Client: A leucine sits beside a phenylalanine and two acidic residues in a loop of my target, acyl carrier protein from Streptococcus. What suits such a surface?

The target: MTKDEIYARIQKILVEQKGEDFLISPDLSLNDQIAEDSVEVMEFVISLEDEFGMDISDHDIENLTTLSDIVSYIQNKNVR

My starting nanobody: QVQLVESGGGVVQPGRSLRLSCAASGFTLSDGTSGWYRQAPGKQRELVASIFEDESAKYYADSVKGRFTISRDNSKNTMYLQMNSLKPEDTAVYYCAKARTIGPGKYEIVWGQGTQVTVSS

Computed backbone of the complex, before any changes:
């Protein structure tokens, strides 16, 4: 799965969760711009797990700072 | 100093095509995601299409898939929306937008002033 395909799916998730005006960029911060608190972080992570068919550990979440980090993580984990 | 300028709107008959342009100044479109939004009278603004840092990654709203094509010319710092098979439902003001992240926790959207597209017989 290419990074471009992963970005497109995440754009759709975030339009559904944050509204039509939400426009992703690779440097968006998970904890500041994508989510406002730990509940929203976990909601977004669950959506990623469901969309891409994977488990994302709490340890790995702590190391994912930007959307580009998240996309690279998904690409490296998604063998399908 | 930072500016987006849309052009190419107009009045056309159903089934015709238009090409919108969005020229950026004061910043680089290819540093992140840019896109086109539209707002019809009495409706909320909606994302129509976006193009990511890598031009091969594109998003389209279901209502425009197969009819609209977003593209970017990095040498001209300009984004385009090719709108084919236009329908009266596509009538709206079309805005270009660019997401700019200037640091951790610092995020802004640059908006254009909009260009009117009217599809009517």
């Amino acid at each position: 799965m290419t990074k471009d395909e992963i970005y497109a799916r995440i754009q759709k998730i975030l339009v559904e969760q944050k509204g039509e005006d939400f426009l992703i960029s690779p440097d968006l911060s998970l904890n500041d711009q994508i989510a406002e608190d730990s509940v929203e972080v976990m909601e977004f992570v669950i959506s990623l797990e469901d969309e891409f068919g994977m488990d994302i550990s709490d340890h790995d979440i702590e190391n994912l700072t930007t959307l580009s980090d998240i996309v690279s993580y998904i690409q490296n984990k998604n063998v399908r | 100093q930072v500016q987006l300028v849309e052009s190419g709107g107009g009045v056309v008959q159903p089934g015709r095509s238009l090409r919108l342009s969005c020229a950026a100044s004061g910043f680089t479109l290819s540093d992140g995601t840019s896109g086109w939004y539209r707002q019809a009278p009495g409706k909320q603004r909606e994302l129509v299409a976006s193009i990511f840092e890598d031009e091969s990654a594109k998003y389209y709203a279901d209502s425009v898939k197969g009819r609209f094509t977003i593209s970017r010319d990095n040498s001209k710092n300009t984004m385009y929306l090719q709108m084919n098979s236009l329908k009266p439902e596509d009538t709206a003001v079309y805005y270009c937008a660019k997401a700019r992240t200037i640091g951790p926790g610092k995020y802004e959207i640059v908006w254009g002033q909009g260009t009117q597209v009217t599809v009517s017989s």

Consultant: That leucine is the target's L23, numbering each chain sequentially rather than by an antibody scheme. Every structure and outcome here is computed, not measured.

Client: Could the binder swaps T33N, T101Y and Y107V give a tighter hold?

Consultant: No, a looser hold is predicted. Neither design has a reliable placement on the target, so contacts cannot explain why. The start remains the parent, the best design so far.

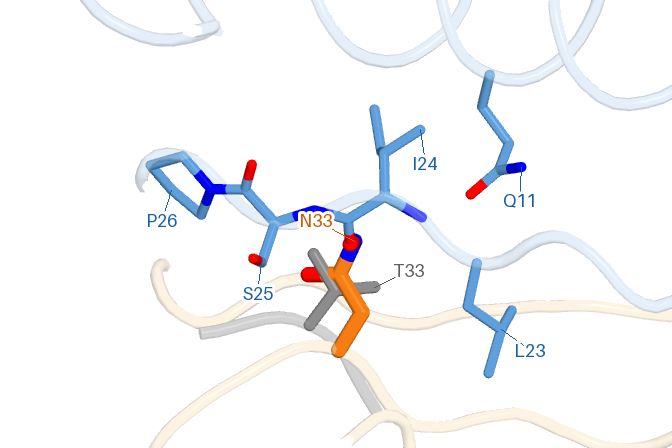
T33N near target Q11 and L23 to P26, with the old side chain gray, the new orange and target residues blue. These views use one predicted model apiece and draw its polar contacts as dashes; only those that persist from model to model count as bonds in the text.

Client: Is binding preserved, improved or reduced following D54S?

Consultant: Preserved, by prediction. CDR2 sheds a negative charge, but the docking stays uncertain and the swap is not kept.

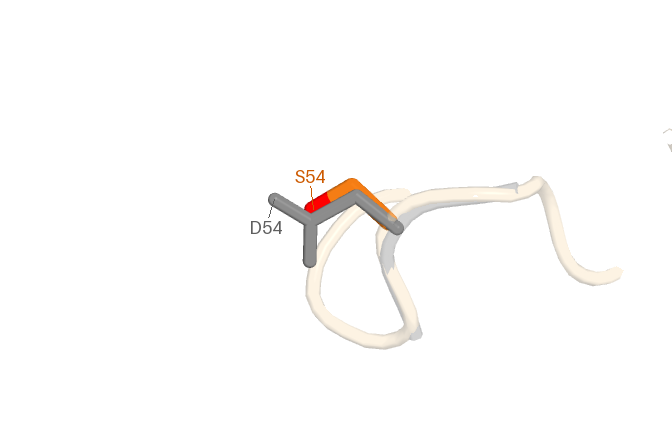
D54S, with the old binder laid onto the new pose.

Client: How would you classify E53D with T101R?

Consultant: Affinity-reducing, as modelled. It shortens a CDR2 acid and adds a positive charge to CDR3, with no dependable contacts to interpret. The parent stays.

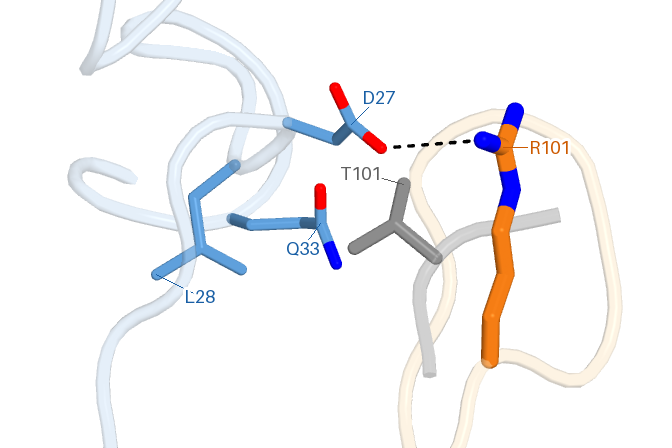
T101R near target D27, L28 and Q33.

Client: Suppose Y107P goes in. What happens?

Consultant: Predicted binding increases greatly, making this the parent. The binder now docks convincingly, with this CDR3 proline against target F22 and L28. Its compact ring suits those nonpolar neighbours and may restrain the loop in a useful shape.

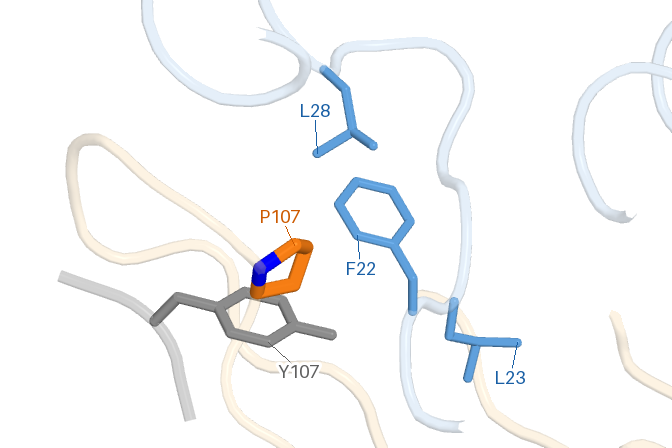
Y107P near target F22, L23 and L28, with the old binder laid onto the new pose.

Client: Does K106Y cost us anything?

Consultant: Yes, much of the predicted binding, so it is dropped. The parent's CDR3 lysine forms a salt bridge with target D21, hydrogen-bonds to target K18's backbone and lies against target F22. Tyrosine lacks the charge, which may be why the docking becomes uncertain.

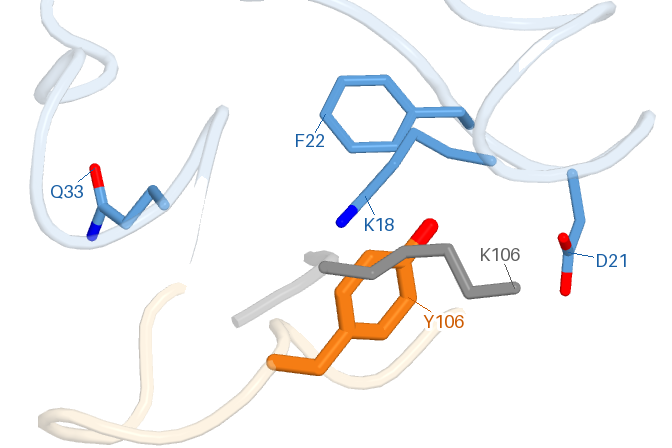
K106Y overlaid on the parent's pose, near target K18, D21 and F22.

Client: Could G103S and G105F tighten the hold?

Consultant: No, the computed hold is far looser, and both CDR3 glycines stay. Their backbones hydrogen-bond to target Q33 and D32, respectively, whereas the variant has no settled position. Side chains may crowd or distort this turn, though neither swap is isolated.

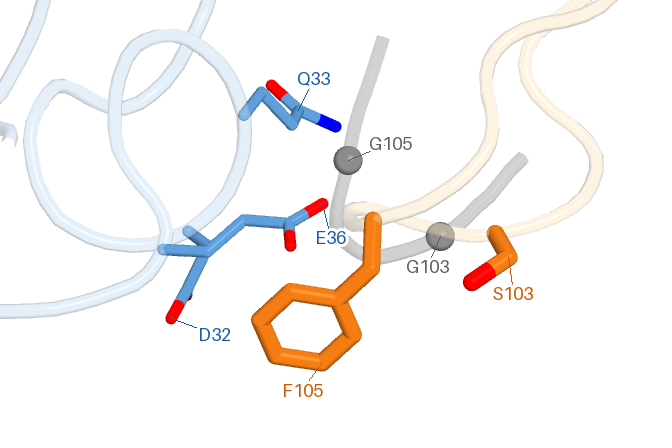
G103S and G105F overlaid on the parent's pose, near target D32, Q33 and E36.

Client: Is binding preserved, improved or reduced with S34M, I102T and I109L?

Consultant: Improved, in the prediction, and all three carry forward. Their own contacts hardly change: binder residue 34 grazes target L23, 102 has no lasting partner, and 109 rests on target D21 and L23. Elsewhere, framework Y37 gains contacts with target E20 and L23, and binder E53 escapes the like charge of target D27, though binder T33 and W111 lose contacts. The benefit may be indirect.

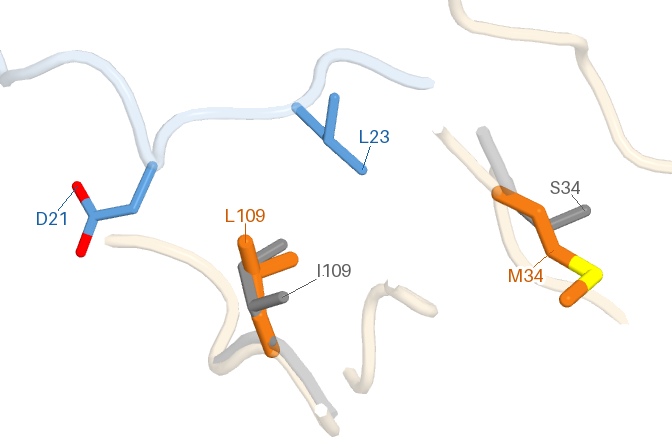
I109L and S34M near target D21 and L23.

Client: How do G35T, F52E, G105N and L109H classify together?

Consultant: Strongly affinity-reducing, by prediction, with no trustworthy placement, so the parent stays. Its CDR2 F52 lies against target Y7, I24, S25 and P26, where a charged glutamate probably substitutes poorly for a ring. The other swaps alter positions beside target L23 and D32, so the cause may be shared.

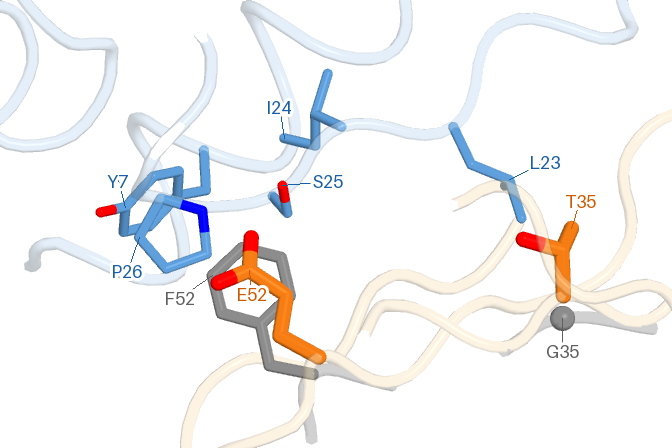
F52E and G35T overlaid on the parent's pose, near target Y7 and L23 to P26.

Client: What happens with D54S, A57G, R100E and P107Y?

Consultant: Expected binding decreases sharply, and none is kept. Binder Y107 still meets target F22 and hydrogen-bonds to L23's backbone, but misses L28. Binder G57 gives up packing against target Y7, S54 only skims target P26, and E100 has no stable partner. Given the earlier single swap, losing proline is the likeliest cause.

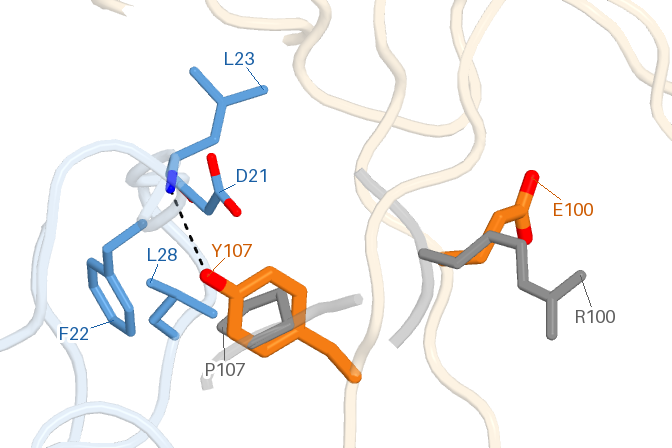
P107Y and R100E, with target D21, F22, L23 and L28.

Client: Do A99L and T101L cost anything?

Consultant: No cost; predicted binding holds, and the parent is unchanged. In CDR3, L99 reaches target S25 as well as L23, and L101 meets target L28. Framework Y37 loses its packing, however, so gains and losses may cancel.

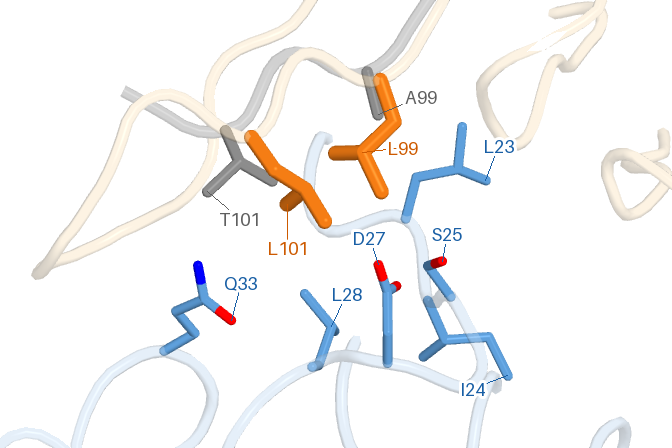
A99L and T101L near target L23, S25, L28 and Q33.

Client: Could S56G, A57F, Y59P and A99L give a tighter hold?

Consultant: No, the modelled hold is looser, so the parent stays. Binder F57 adds contact with target A8, but P59 loses the tyrosine's packing along the target helix at A8, Q11 and K12. Binder G56 and L99 make only glancing contacts. Losing that broad CDR2 ring plausibly contributes.

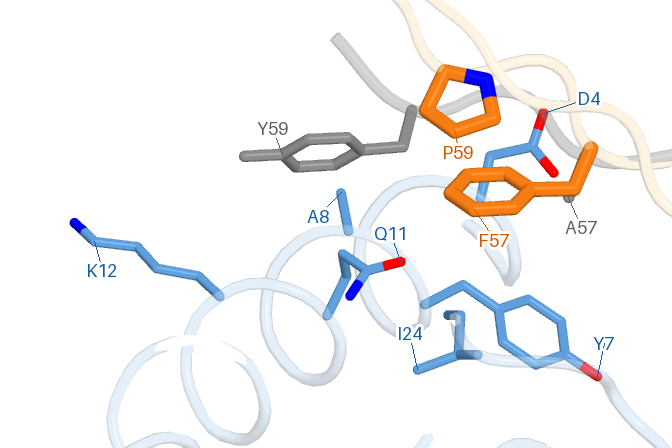
A57F and Y59P near target D4, Y7, A8, Q11 and K12.

Client: With just S56G and A99L, is binding preserved, improved or reduced?

Consultant: Reduced, as computed, and the pair is dropped. Binder L99 lies against target L23 and S25, while residue 56 loses its faint touch on target D4. Binder T33 and Y37 lose hydrogen bonds to the target's backbone. Glycine may loosen CDR2, but it never appears alone.

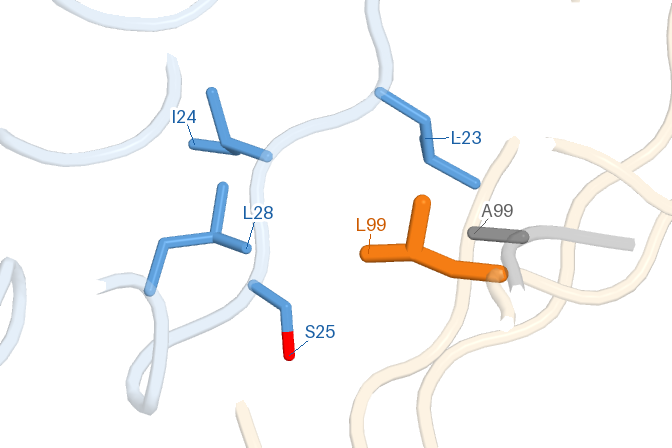
A99L near target L23, I24, S25 and L28.

Client: Classify the F52Y, Y59E, A99I and L109F variant.

Consultant: Strongly affinity-reducing in the prediction, so it is set aside. Its placement is unresolved. Larger side chains at binder 99 and 109 could crowd target L23, while CDR2 gains a hydroxyl on one packing ring and loses the other ring entirely. Any of these could matter.

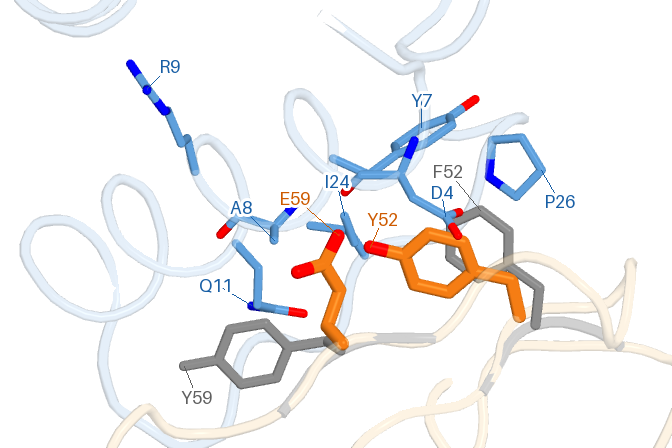
F52Y and Y59E overlaid on the parent's pose, near target Y7, A8, Q11, I24 and P26.

Client: And if G35F, F52R and G105Q go in?

Consultant: Predicted binding decreases steeply, and the parent stays. No clear docking survives. The swaps add bulk beside target L23, replace the ring against target Y7 with a charge, and alter the glycine bonded to target D32. Crowding and lost packing are both plausible.

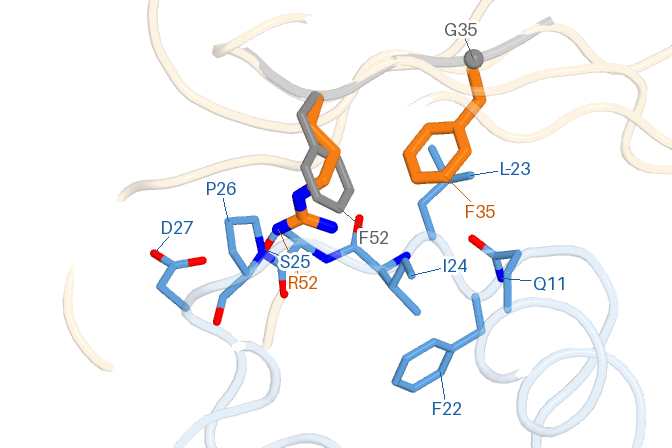
F52R and G35F overlaid on the parent's pose, near target Q11 and F22 to D27.

Client: Is there a cost to G32Y, A57G, A99L and R100S?

Consultant: No, this variant gains predicted binding and becomes the parent. Local contacts explain little: binder 32 and 100 have no regular partners before or after, 57 loses packing, and 99 stays on target L23. Framework R45 gains a salt bridge with target D21, but that also appears in weaker variants.

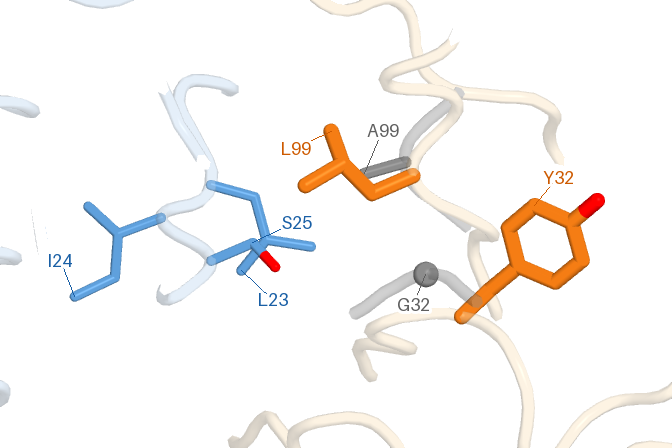
A99L and G32Y, with target L23, I24 and S25.

Client: Could K58T and P104D tighten the hold?

Consultant: Yes, a tighter hold is predicted, and both are kept. Binder 58 grazes target D4 either way, and 104 loses its light contact with target D32. Nearby, binder G105's backbone gains a hydrogen bond to target Q33, and K106 gains one to target D32's backbone, while P107 leaves target L28. CDR3 may be settling differently, though neither swap alone can be credited.

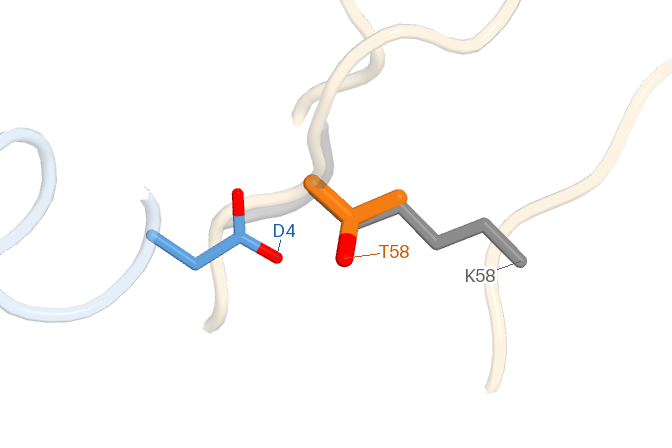
K58T near target D4.

Client: Do E53Y, G57R and Y59L preserve, improve or reduce binding?

Consultant: They greatly reduce predicted binding and are dropped. Removing binder E53's charge beside target D27 looks helpful, yet the docking becomes unreliable. Arginine may not fit near target D4, or leucine may not replace tyrosine against target A8 and Q11.

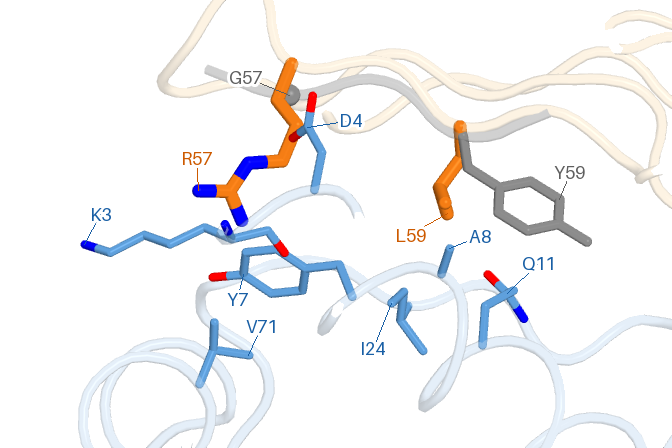
Y59L and G57R overlaid on the parent's pose, near target D4, Y7, A8 and Q11.

Client: Which design comes out best?

Consultant: The one carrying G32Y, S34M, A57G, K58T, A99L, R100S, I102T, P104D, Y107P and I109L, predicted to bind far better than the start: QVQLVESGGGVVQPGRSLRLSCAASGFTLSDYTMGWYRQAPGKQRELVASIFEDESGTYYADSVKGRFTISRDNSKNTMYLQMNSLKPEDTAVYYCAKLSTTGDGKPELVWGQGTQVTVSS

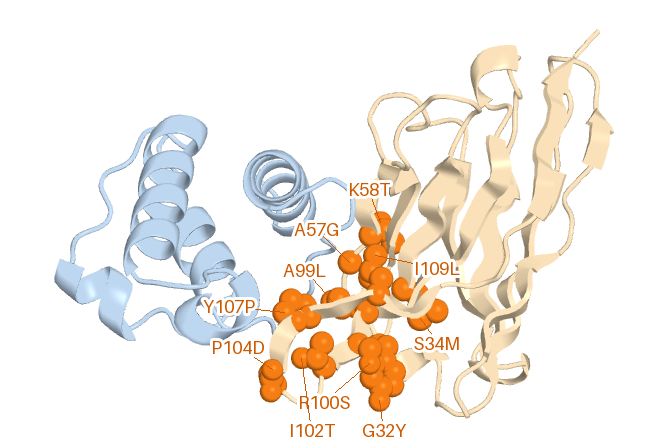
The final complex, with the target pale blue, the binder pale orange and side chains that differ from the start as orange spheres.

Client: So what does this target want?

Consultant: The predictions favor nonpolar cover for target L23, from binder L47, L99 and L109, and aromatic rings at binder F52 and Y59 against the target's loop and helix. Complementary charges complete the site: binder R45, K106 and D62 pair with target D21, E36 and K12, respectively.

Proline at binder 107 and lysine at 106 have the clearest support, from single swaps; avoid tyrosine at either. Grouped swaps suggest, less firmly, keeping the binder's glycines at 35, 103 and 105 and serine at 56, avoiding charge at 52, and retaining tyrosine at 59.